Student: The target is a bacterial ferredoxin: MPHSIVTGICEGVADCVSACPVACIHPGPGKNVKGTDWYWIDFATCIDCGICLQVCPVEGAILPEERPDLQKTP

The starting binder is a nanobody: QVQLVESGGGMVQPGGSLRLSCAASGFTFSDYYMSWVRRAPGKGPEWVSTIDSKGKNLYYADSVKGRFTISRDNAKNTLYLQMNSLKPEDTALYYCARGASYDGDEYEEHHWGQGTQVTVSS

Backbone model:
């Protein structure tokens, strides 16, 4: 199952973008509810390696399951 | 202008060892996460290993833990993968991958090399 970014919890750190080996993680437009940059995972491209979850310092921002309901445009 | 050139592949018997290299140019190597990704015949890409920009944190797929070691030499702009105890299942085209980058204004796309073939004949 692909990973998901909870866009309302993301704090714009971007370690997930930098670490992704297949570049499935992209910047979203504008700011999220916290006023920070935010990112999203292209579920079709994700290979479920989990490196994004391992590198993200923000607890709860990345989930090891496909959750389009939580990866909404803010 | 970003270039990643993998080398060191070849044919080896089960239980053997190979060391892969990836020569990087056209970017500041020491600023990027680097990964090895492999593609076995008829299969999609499989993540193998990742190393952060300074070489402090190393990550491995479960299938290679204890057998493969990722490393980097930032002075030589080179990524390495030491592969020990090779199995027929390790047969694949091995790619060096540079992570993407985003600084709030510019998005730099990730890059893959051309790959180096590793064949473990049983």
């Amino acid at each position: 199952m692909p990973h998901s970014i909870v866009t309302g919890i993301c704090e714009g750190v971007a370690d997930c973008v930098s670490a992704c080996p297949v570049a499935c993680i992209h910047p979203g437009p504008g700011k999220n509810v916290k006023g920070t940059d935010w990112y999203w995972i292209d579920f079709a491209t994700c290979i479920d390696c989990g490196i994004c979850l391992q590198v993200c310092p923000v607890e709860g921002a990345i989930l090891p399951e496909e959750r389009p309901d939580l990866q909404k445009t803010p | 202008q970003v270039q990643l050139v993998e080398s060191g592949g070849g044919m080896v018997q089960p239980g053997g060892s190979l060391r892969l290299s990836c020569a990087a140019s056209g970017f500041t190597f020491s600023d990027y996460y680097m990964s090895w990704v492999r593609r076995a015949p008829g299969k999609g890409p499989e993540w193998v290993s990742t190393i952060d920009s300074k070489g402090k944190n190393l990550y491995y797929a479960d299938s290679v833990k204890g057998r493969f070691t990722i490393s980097r030499d930032n002075a030589k702009n080179t990524l390495y993968l030491q592969m020990n105890s090779l199995k027929p299942e390790d047969t694949a085209l091995y790619y060096c991958a540079r992570g993407a980058s985003y600084d709030g204004d510019e998005y730099e796309e990730h890059h893959w090399g051309q790959g180096t073939q590793v064949t473990v004949s049983s």

How does it sit on the target?

Tutor: All structures and binding changes here are computed predictions, unconfirmed by measurement. Numbering runs sequentially along each chain, not by an antibody scheme.

The binder's Tyr33, in CDR1, rests on the target's helical Ser18 and Ala19, and framework Trp47 lies against target Pro21 and Cys49. In CDR2, Thr50 meets target Ile51, while Tyr59 covers that residue and its helical neighbours Gln54 and Val55. From CDR3, Tyr102 reaches the target's strand residues Pro27 and Tyr39, Tyr107 shares Pro27, and His110 sits on the target's loop at Val22 and Ala23.

Student: The first step mutates the binder with Tyr33Asn and Gly99Leu. Tyr33 covers target Ser18 and Ala19, and Gly99, in CDR3, grazes Ser18 and Cys20. What happens?

Tutor: The pair is predicted to be severely damaging, and the binder has no reliable placement. Losing the ring or crowding the glycine's space could each be responsible.

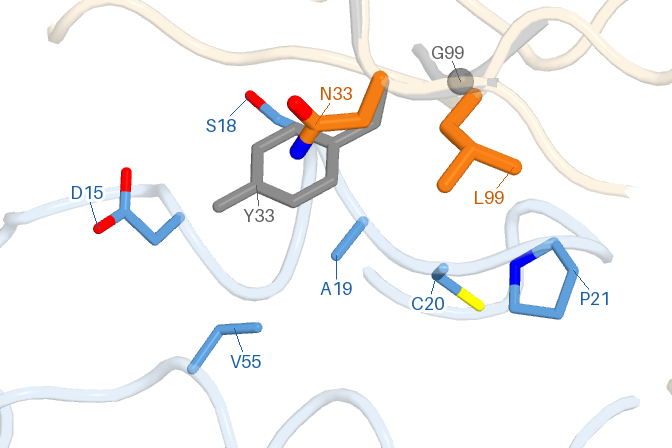
Tyr33Asn and Gly99Leu overlaid on the earlier pose near target Ser18, Ala19 and Cys20, with old side chains gray, new ones orange and target residues blue. Throughout, dashed lines are the polar contacts of just the one model drawn; only those that persist from model to model count as bonds in the text.

Student: What about Gly99Phe with Ser35Asp? Ser35, in CDR1, just brushes target Ala19 and Pro21.

Tutor: This is predicted to be strongly deleterious, with no convincing bound arrangement. There may be too little room for a ring, or a cost to burying a charge.

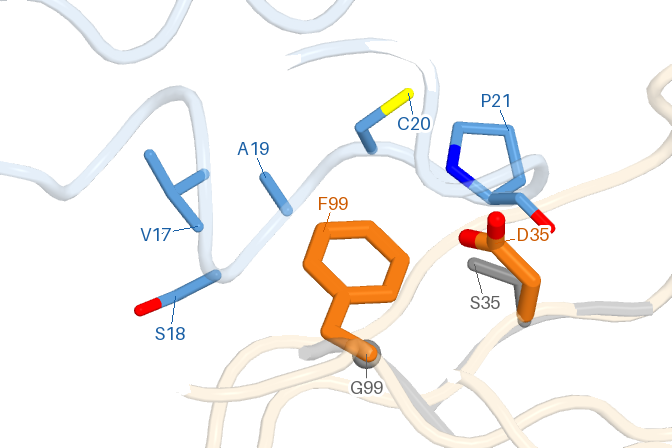
Gly99Phe and Ser35Asp overlaid on the earlier pose, beside target Ser18 through Pro21.

Student: And Gly99Met with His110Asn, replacing the histidine on target Val22 and Ala23?

Tutor: Together they are predicted to be very damaging, and the docking is again uncertain. The recurring large side chain at 99 suggests crowding, though it always has a companion mutation.

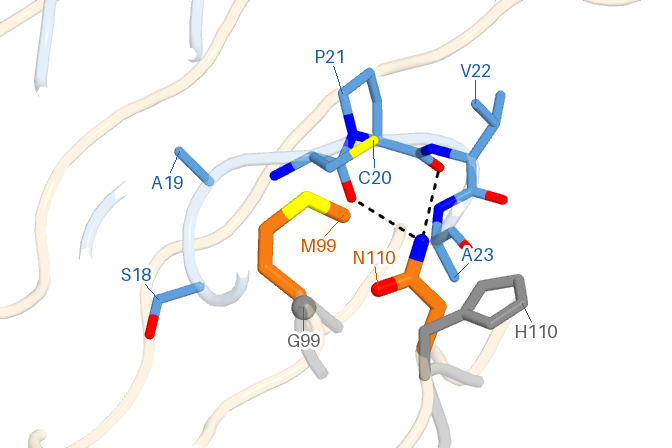
His110Asn and Gly99Met, with target Ser18 through Ala23.

Student: Suppose those same positions take Gly99Ala and His110Gly.

Tutor: That is predicted to be neutral, so the starting design remains the incumbent. Ala99 settles against target Ser18, Gly110 only skims Ala23, and binder Tyr107 gains a hydrogen bond to target His26. Perhaps these gains offset the missing histidine, or the histidine contributes little.

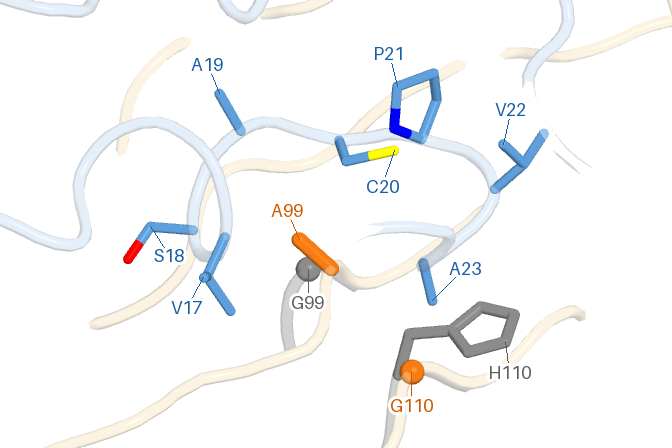
Gly99Ala and His110Gly near target Ser18, Val22 and Ala23.

Student: Next come Tyr33Phe, over target Ser18 and Ala19, and His110Met, over Val22 and Ala23.

Tutor: The combination is predicted to be highly advantageous and becomes the incumbent. Phe33 keeps the tyrosine's partners, while Met110 spans target Pro21 as well as Val22 and Ala23. A flexible hydrophobic chain plausibly suits that nonpolar loop, and dropping the hydroxyl at 33 may make the ring easier to bury. Neither mutation can take sole credit.

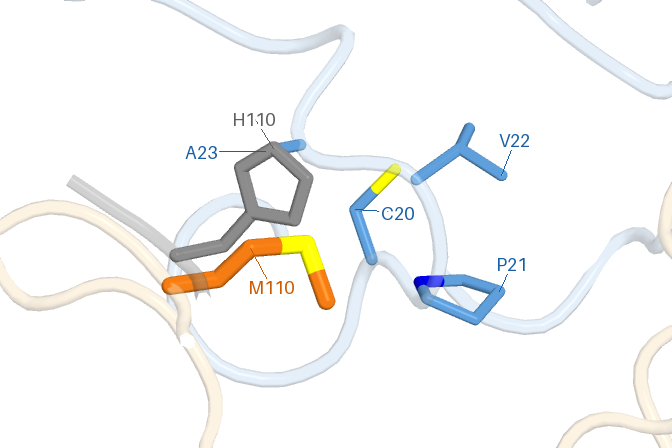
His110Met beside target Pro21, Val22 and Ala23.

Student: From there, how do Phe33Tyr and Gly99Ala fare? Phe33 lies on target Ser18 and Ala19, and Gly99 hardly reaches Ser18.

Tutor: They are predicted to be strongly deleterious. Both positions keep their contacts, while binder Trp47 picks up target Ile47 and binder Tyr59 loses target Val55. Since Ala99 is tolerated in the earlier pairing, suspicion falls on the restored hydroxyl, but the contacts don't explain so large a drop.

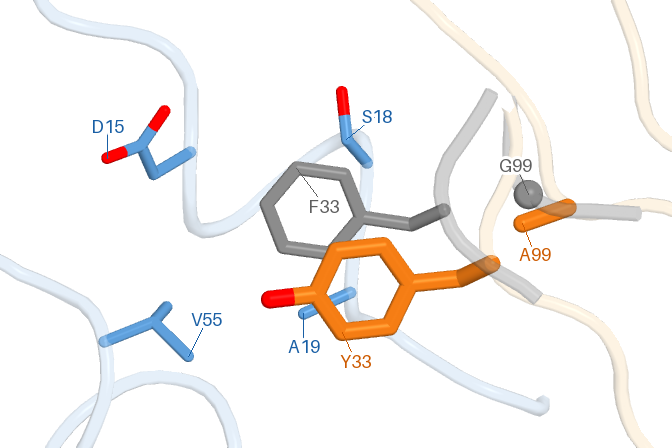
Phe33Tyr and Gly99Ala, with target Ser18, Ala19 and Val55.

Student: What does Thr50Leu do alone? The threonine touches target Ile51.

Tutor: It is predicted to be damaging, so Thr50 stays. Leucine reaches target Ala19 in addition to Ile51, yet the added contact brings no benefit in this background, for reasons the contacts leave unclear.

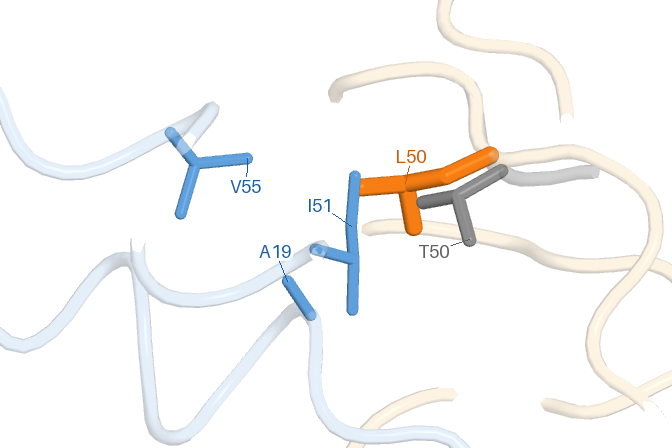
Thr50Leu among target Ala19, Ile51 and Val55.

Student: Consider Gly99Ser with Ala100Phe in CDR3. Both old residues graze target Ser18, and Ala100 also brushes Val17.

Tutor: The step is predicted to be severely deleterious and yields no trustworthy complex. This stretch of CDR3 may run too close to the target's helix to accept the added bulk.

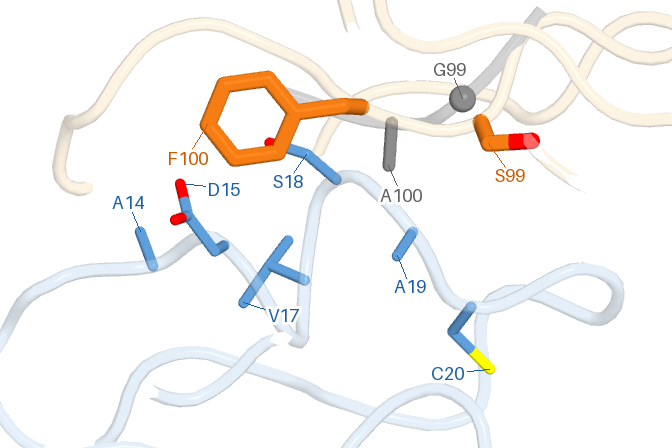
Ala100Phe and Gly99Ser overlaid on the earlier pose, near target Val17 and Ser18.

Student: How about Tyr102Trp, where the tyrosine leans on target Pro27 and Tyr39?

Tutor: That mutation is predicted to be beneficial and joins Phe33 and Met110 in the incumbent. Trp102 keeps both partners and adds a hydrogen bond to target Asp37. The indole probably helps by offering a broader face along with a well-placed NH donor.

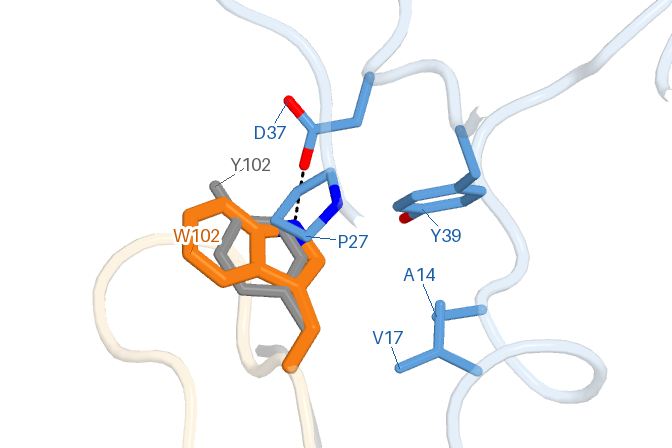
Tyr102Trp with target Pro27, Asp37 and Tyr39.

Student: Now take Phe33Arg and Ser101Trp. Phe33 covers target Ser18 and Ala19, while Ser101, in CDR3, lightly meets Val17.

Tutor: These are predicted to be highly damaging, leaving the binder's position unresolved. Arginine would put a charge where a nonpolar ring sits, and tryptophan might disturb the loop. Either could be the cause.

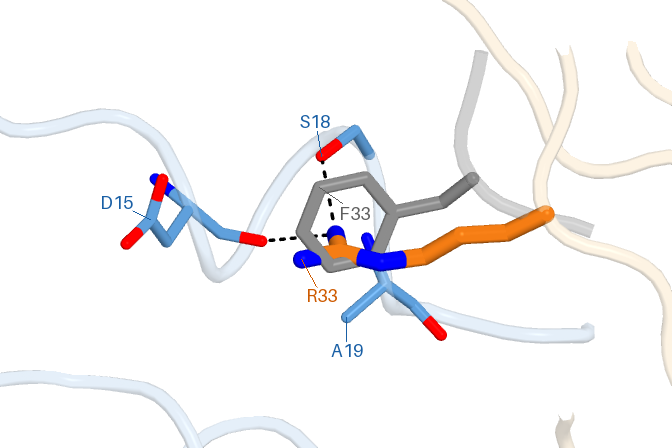
Phe33Arg near target Asp15, Ser18 and Ala19.

Student: What of Ala100Tyr and Gly104Thr? In CDR3, Ala100 skims target Val17 and Ser18, and Gly104 skims Asp37.

Tutor: The pair is predicted to be strongly deleterious. Tyr100 presses on target Val17, Thr104 finds no lasting partner, and binder Trp112 hydrogen-bonds to the target's Pro21 backbone. However, binder Trp47 and Met110 both lose their packing against Pro21, and Trp102 loses its bond to Asp37. The larger residues seem to shift the interface.

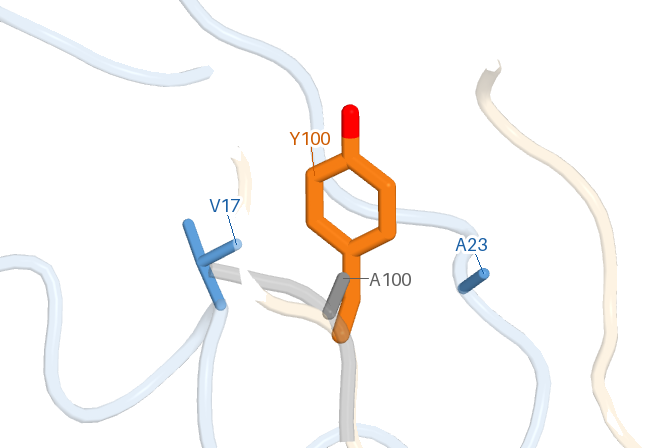
Ala100Tyr with target Val17 and Ala23.

Student: And Trp102Phe with Met110Ala? Trp102 engages target Pro27, Tyr39 and Asp37, and Met110 spans Pro21 through Ala23.

Tutor: That is predicted to be very damaging. Phe102 retains only Pro27, and Ala110 scarcely reaches Pro21 and Ala23. Binder Tyr107 now meets target Val17, and binder Trp112 bonds to the Pro21 backbone, but these gains apparently cannot make up for thinner coverage of both patches.

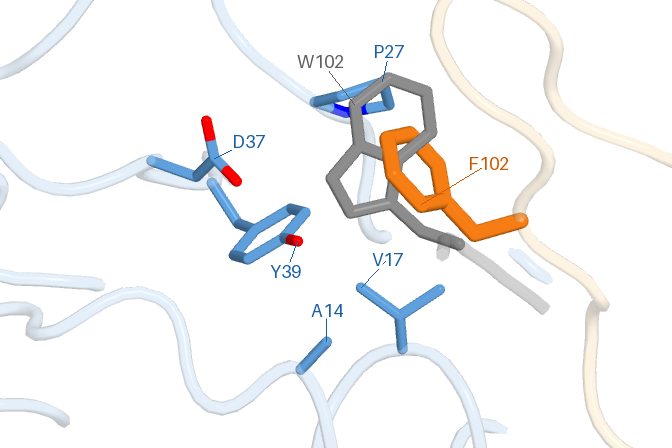
Trp102Phe beside target Pro27, Asp37 and Tyr39.

Student: Back at the threonine against target Ile51, what does Thr50Phe do?

Tutor: On its own it is predicted to be severely deleterious. The ring contacts target Ala19, Ile51 and Val55. Elsewhere, binder Phe33 reaches target Asp15, and hydrogen bonds link binder Tyr59 to the target's Gln54 backbone and the binder's Ala100 backbone to target Ser18. Those gains don't explain the result, though the ring may fit only with strain.

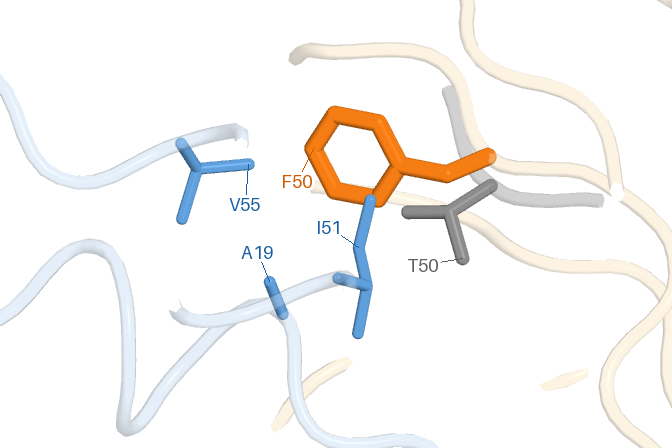
Thr50Phe among target Ala19, Ile51 and Val55.

Student: Then there are Ala100Val and Tyr107Arg. Ala100 brushes target Val17 and Ser18, and Tyr107 rests on Pro27.

Tutor: They are predicted to be strongly damaging, and no dependable pose emerges. A branched residue may crowd position 100, or arginine may be a poor substitute for a ring against proline.

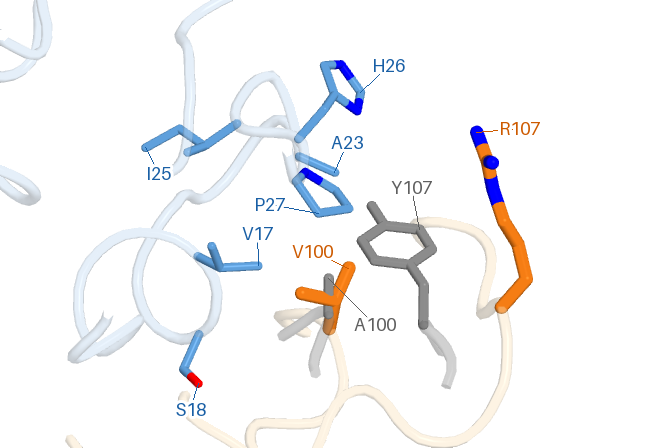
Ala100Val and Tyr107Arg near target Val17, Ser18 and Pro27.

Student: What happens with Thr50Leu and Ser101Lys together? Thr50 touches target Ile51, and Ser101 grazes Val17.

Tutor: This step is predicted to be advantageous, and both mutations enter the incumbent. Leu50 lies against target Ala19 and Ile51, while Lys101 makes only glancing contact with Val17 and Ser18. Leucine has the same partners in its earlier, damaging appearance, so the difference probably involves Lys101 or the Trp102 now present. A positive charge could suit this acidic target, although no salt bridge appears.

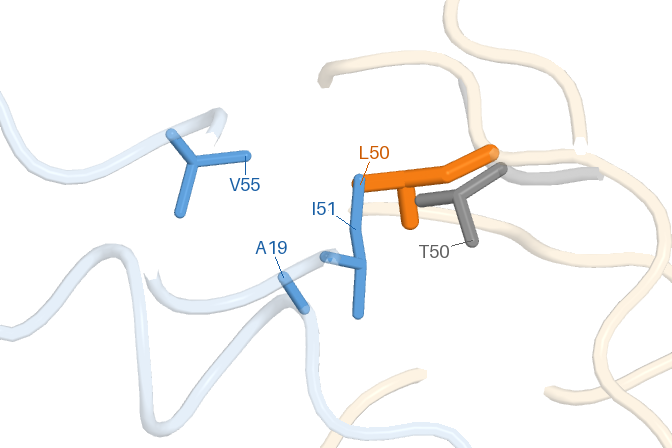
Thr50Leu with target Ala19, Ile51 and Val55.

Student: How do Phe33Met and Tyr59Val compare? Phe33 sits on target Ser18 and Ala19, and Tyr59 on Ile51, Gln54 and Val55.

Tutor: They are predicted to be highly deleterious. Met33 adds target Asp15 to its partners, but Val59 holds only Ile51, and the binder's framework Val37 loses its contact with target Pro21. Valine is probably too short to cover the helix, and losing the ring at 33 may also matter.

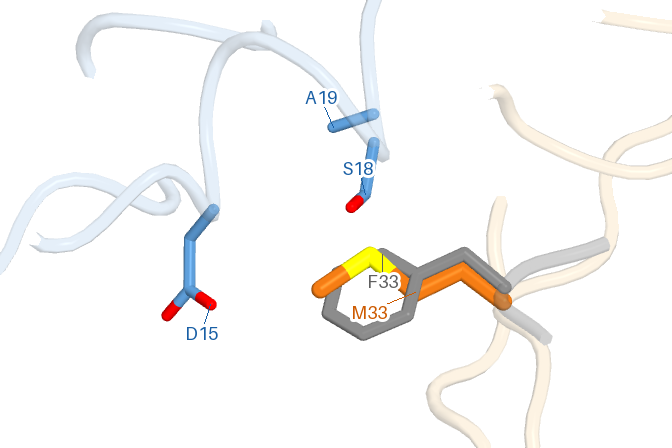
Phe33Met beside target Asp15, Ser18 and Ala19.

Student: And Phe33Leu with Met110Ile, changing the ring on target Ser18 and Ala19 and the chain across Pro21, Val22 and Ala23?

Tutor: The pair is predicted to be damaging. Leu33 keeps both partners, but Ile110 gives up Val22, and binder Val37 again parts from Pro21. Both replacements are hydrophobic, which suggests that shape and reach matter too.

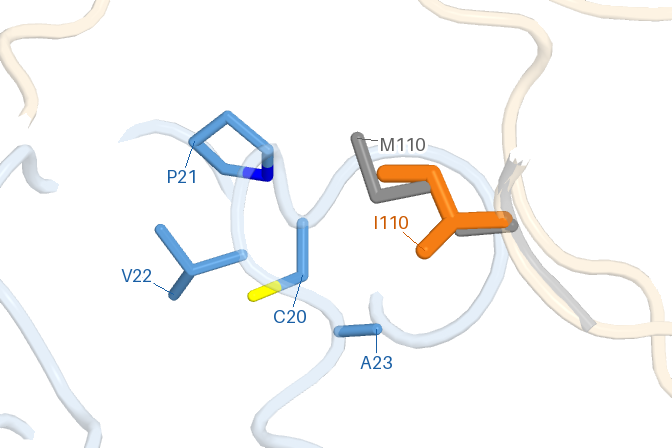
Met110Ile with target Pro21, Val22 and Ala23.

Student: Which design comes out best overall?

Tutor: It carries Tyr33Phe, Thr50Leu, Ser101Lys, Tyr102Trp and His110Met, a set predicted to be strongly beneficial relative to the start, with a confidently modelled interface. Its sequence is: QVQLVESGGGMVQPGGSLRLSCAASGFTFSDYFMSWVRRAPGKGPEWVSLIDSKGKNLYYADSVKGRFTISRDNAKNTLYLQMNSLKPEDTALYYCARGAKWDGDEYEEMHWGQGTQVTVSS

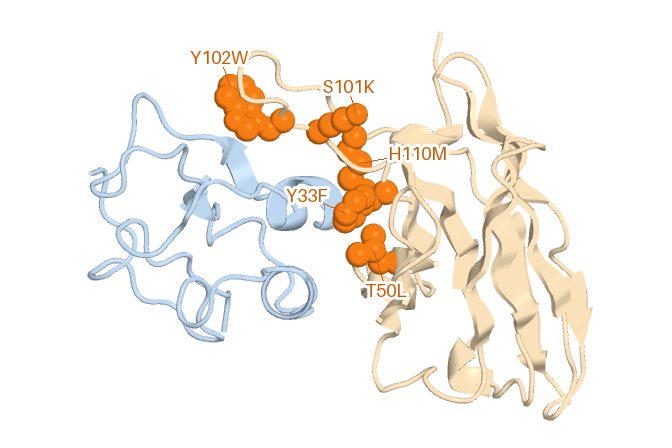
The whole final complex, with the target pale blue, the binder pale orange and side chains that differ from the start as orange spheres.

Student: So what does this target want from a binder?

Tutor: The predictions favor well-fitted, mostly hydrophobic coverage. On the target's loop from Pro21 to Ala23, they favor a long, flexible Met110, supported by framework Val37 and Trp47 on Pro21 and framework Pro45 on Val22. Aromatic rings carry much of the rest: binder Phe33 on target Ser18 and Ala19, Tyr59 across target Ile51, Gln54 and Val55, and Tyr107 on target Pro27. Binder Trp102 has the most direct support, because its mutation helps alone, combining packing with a hydrogen bond to target Asp37.

They also favor small residues at binder positions 99 and 100, where the Ala100 backbone bonds to target Ser18. Leu50 is favored only in the company of Lys101 and Trp102. Avoid phenylalanine at 50 and, on the weaker evidence of paired mutations, bulk at 99 or 100, loss of the rings at 33, 59 or 107, and shorter side chains at 102 and 110.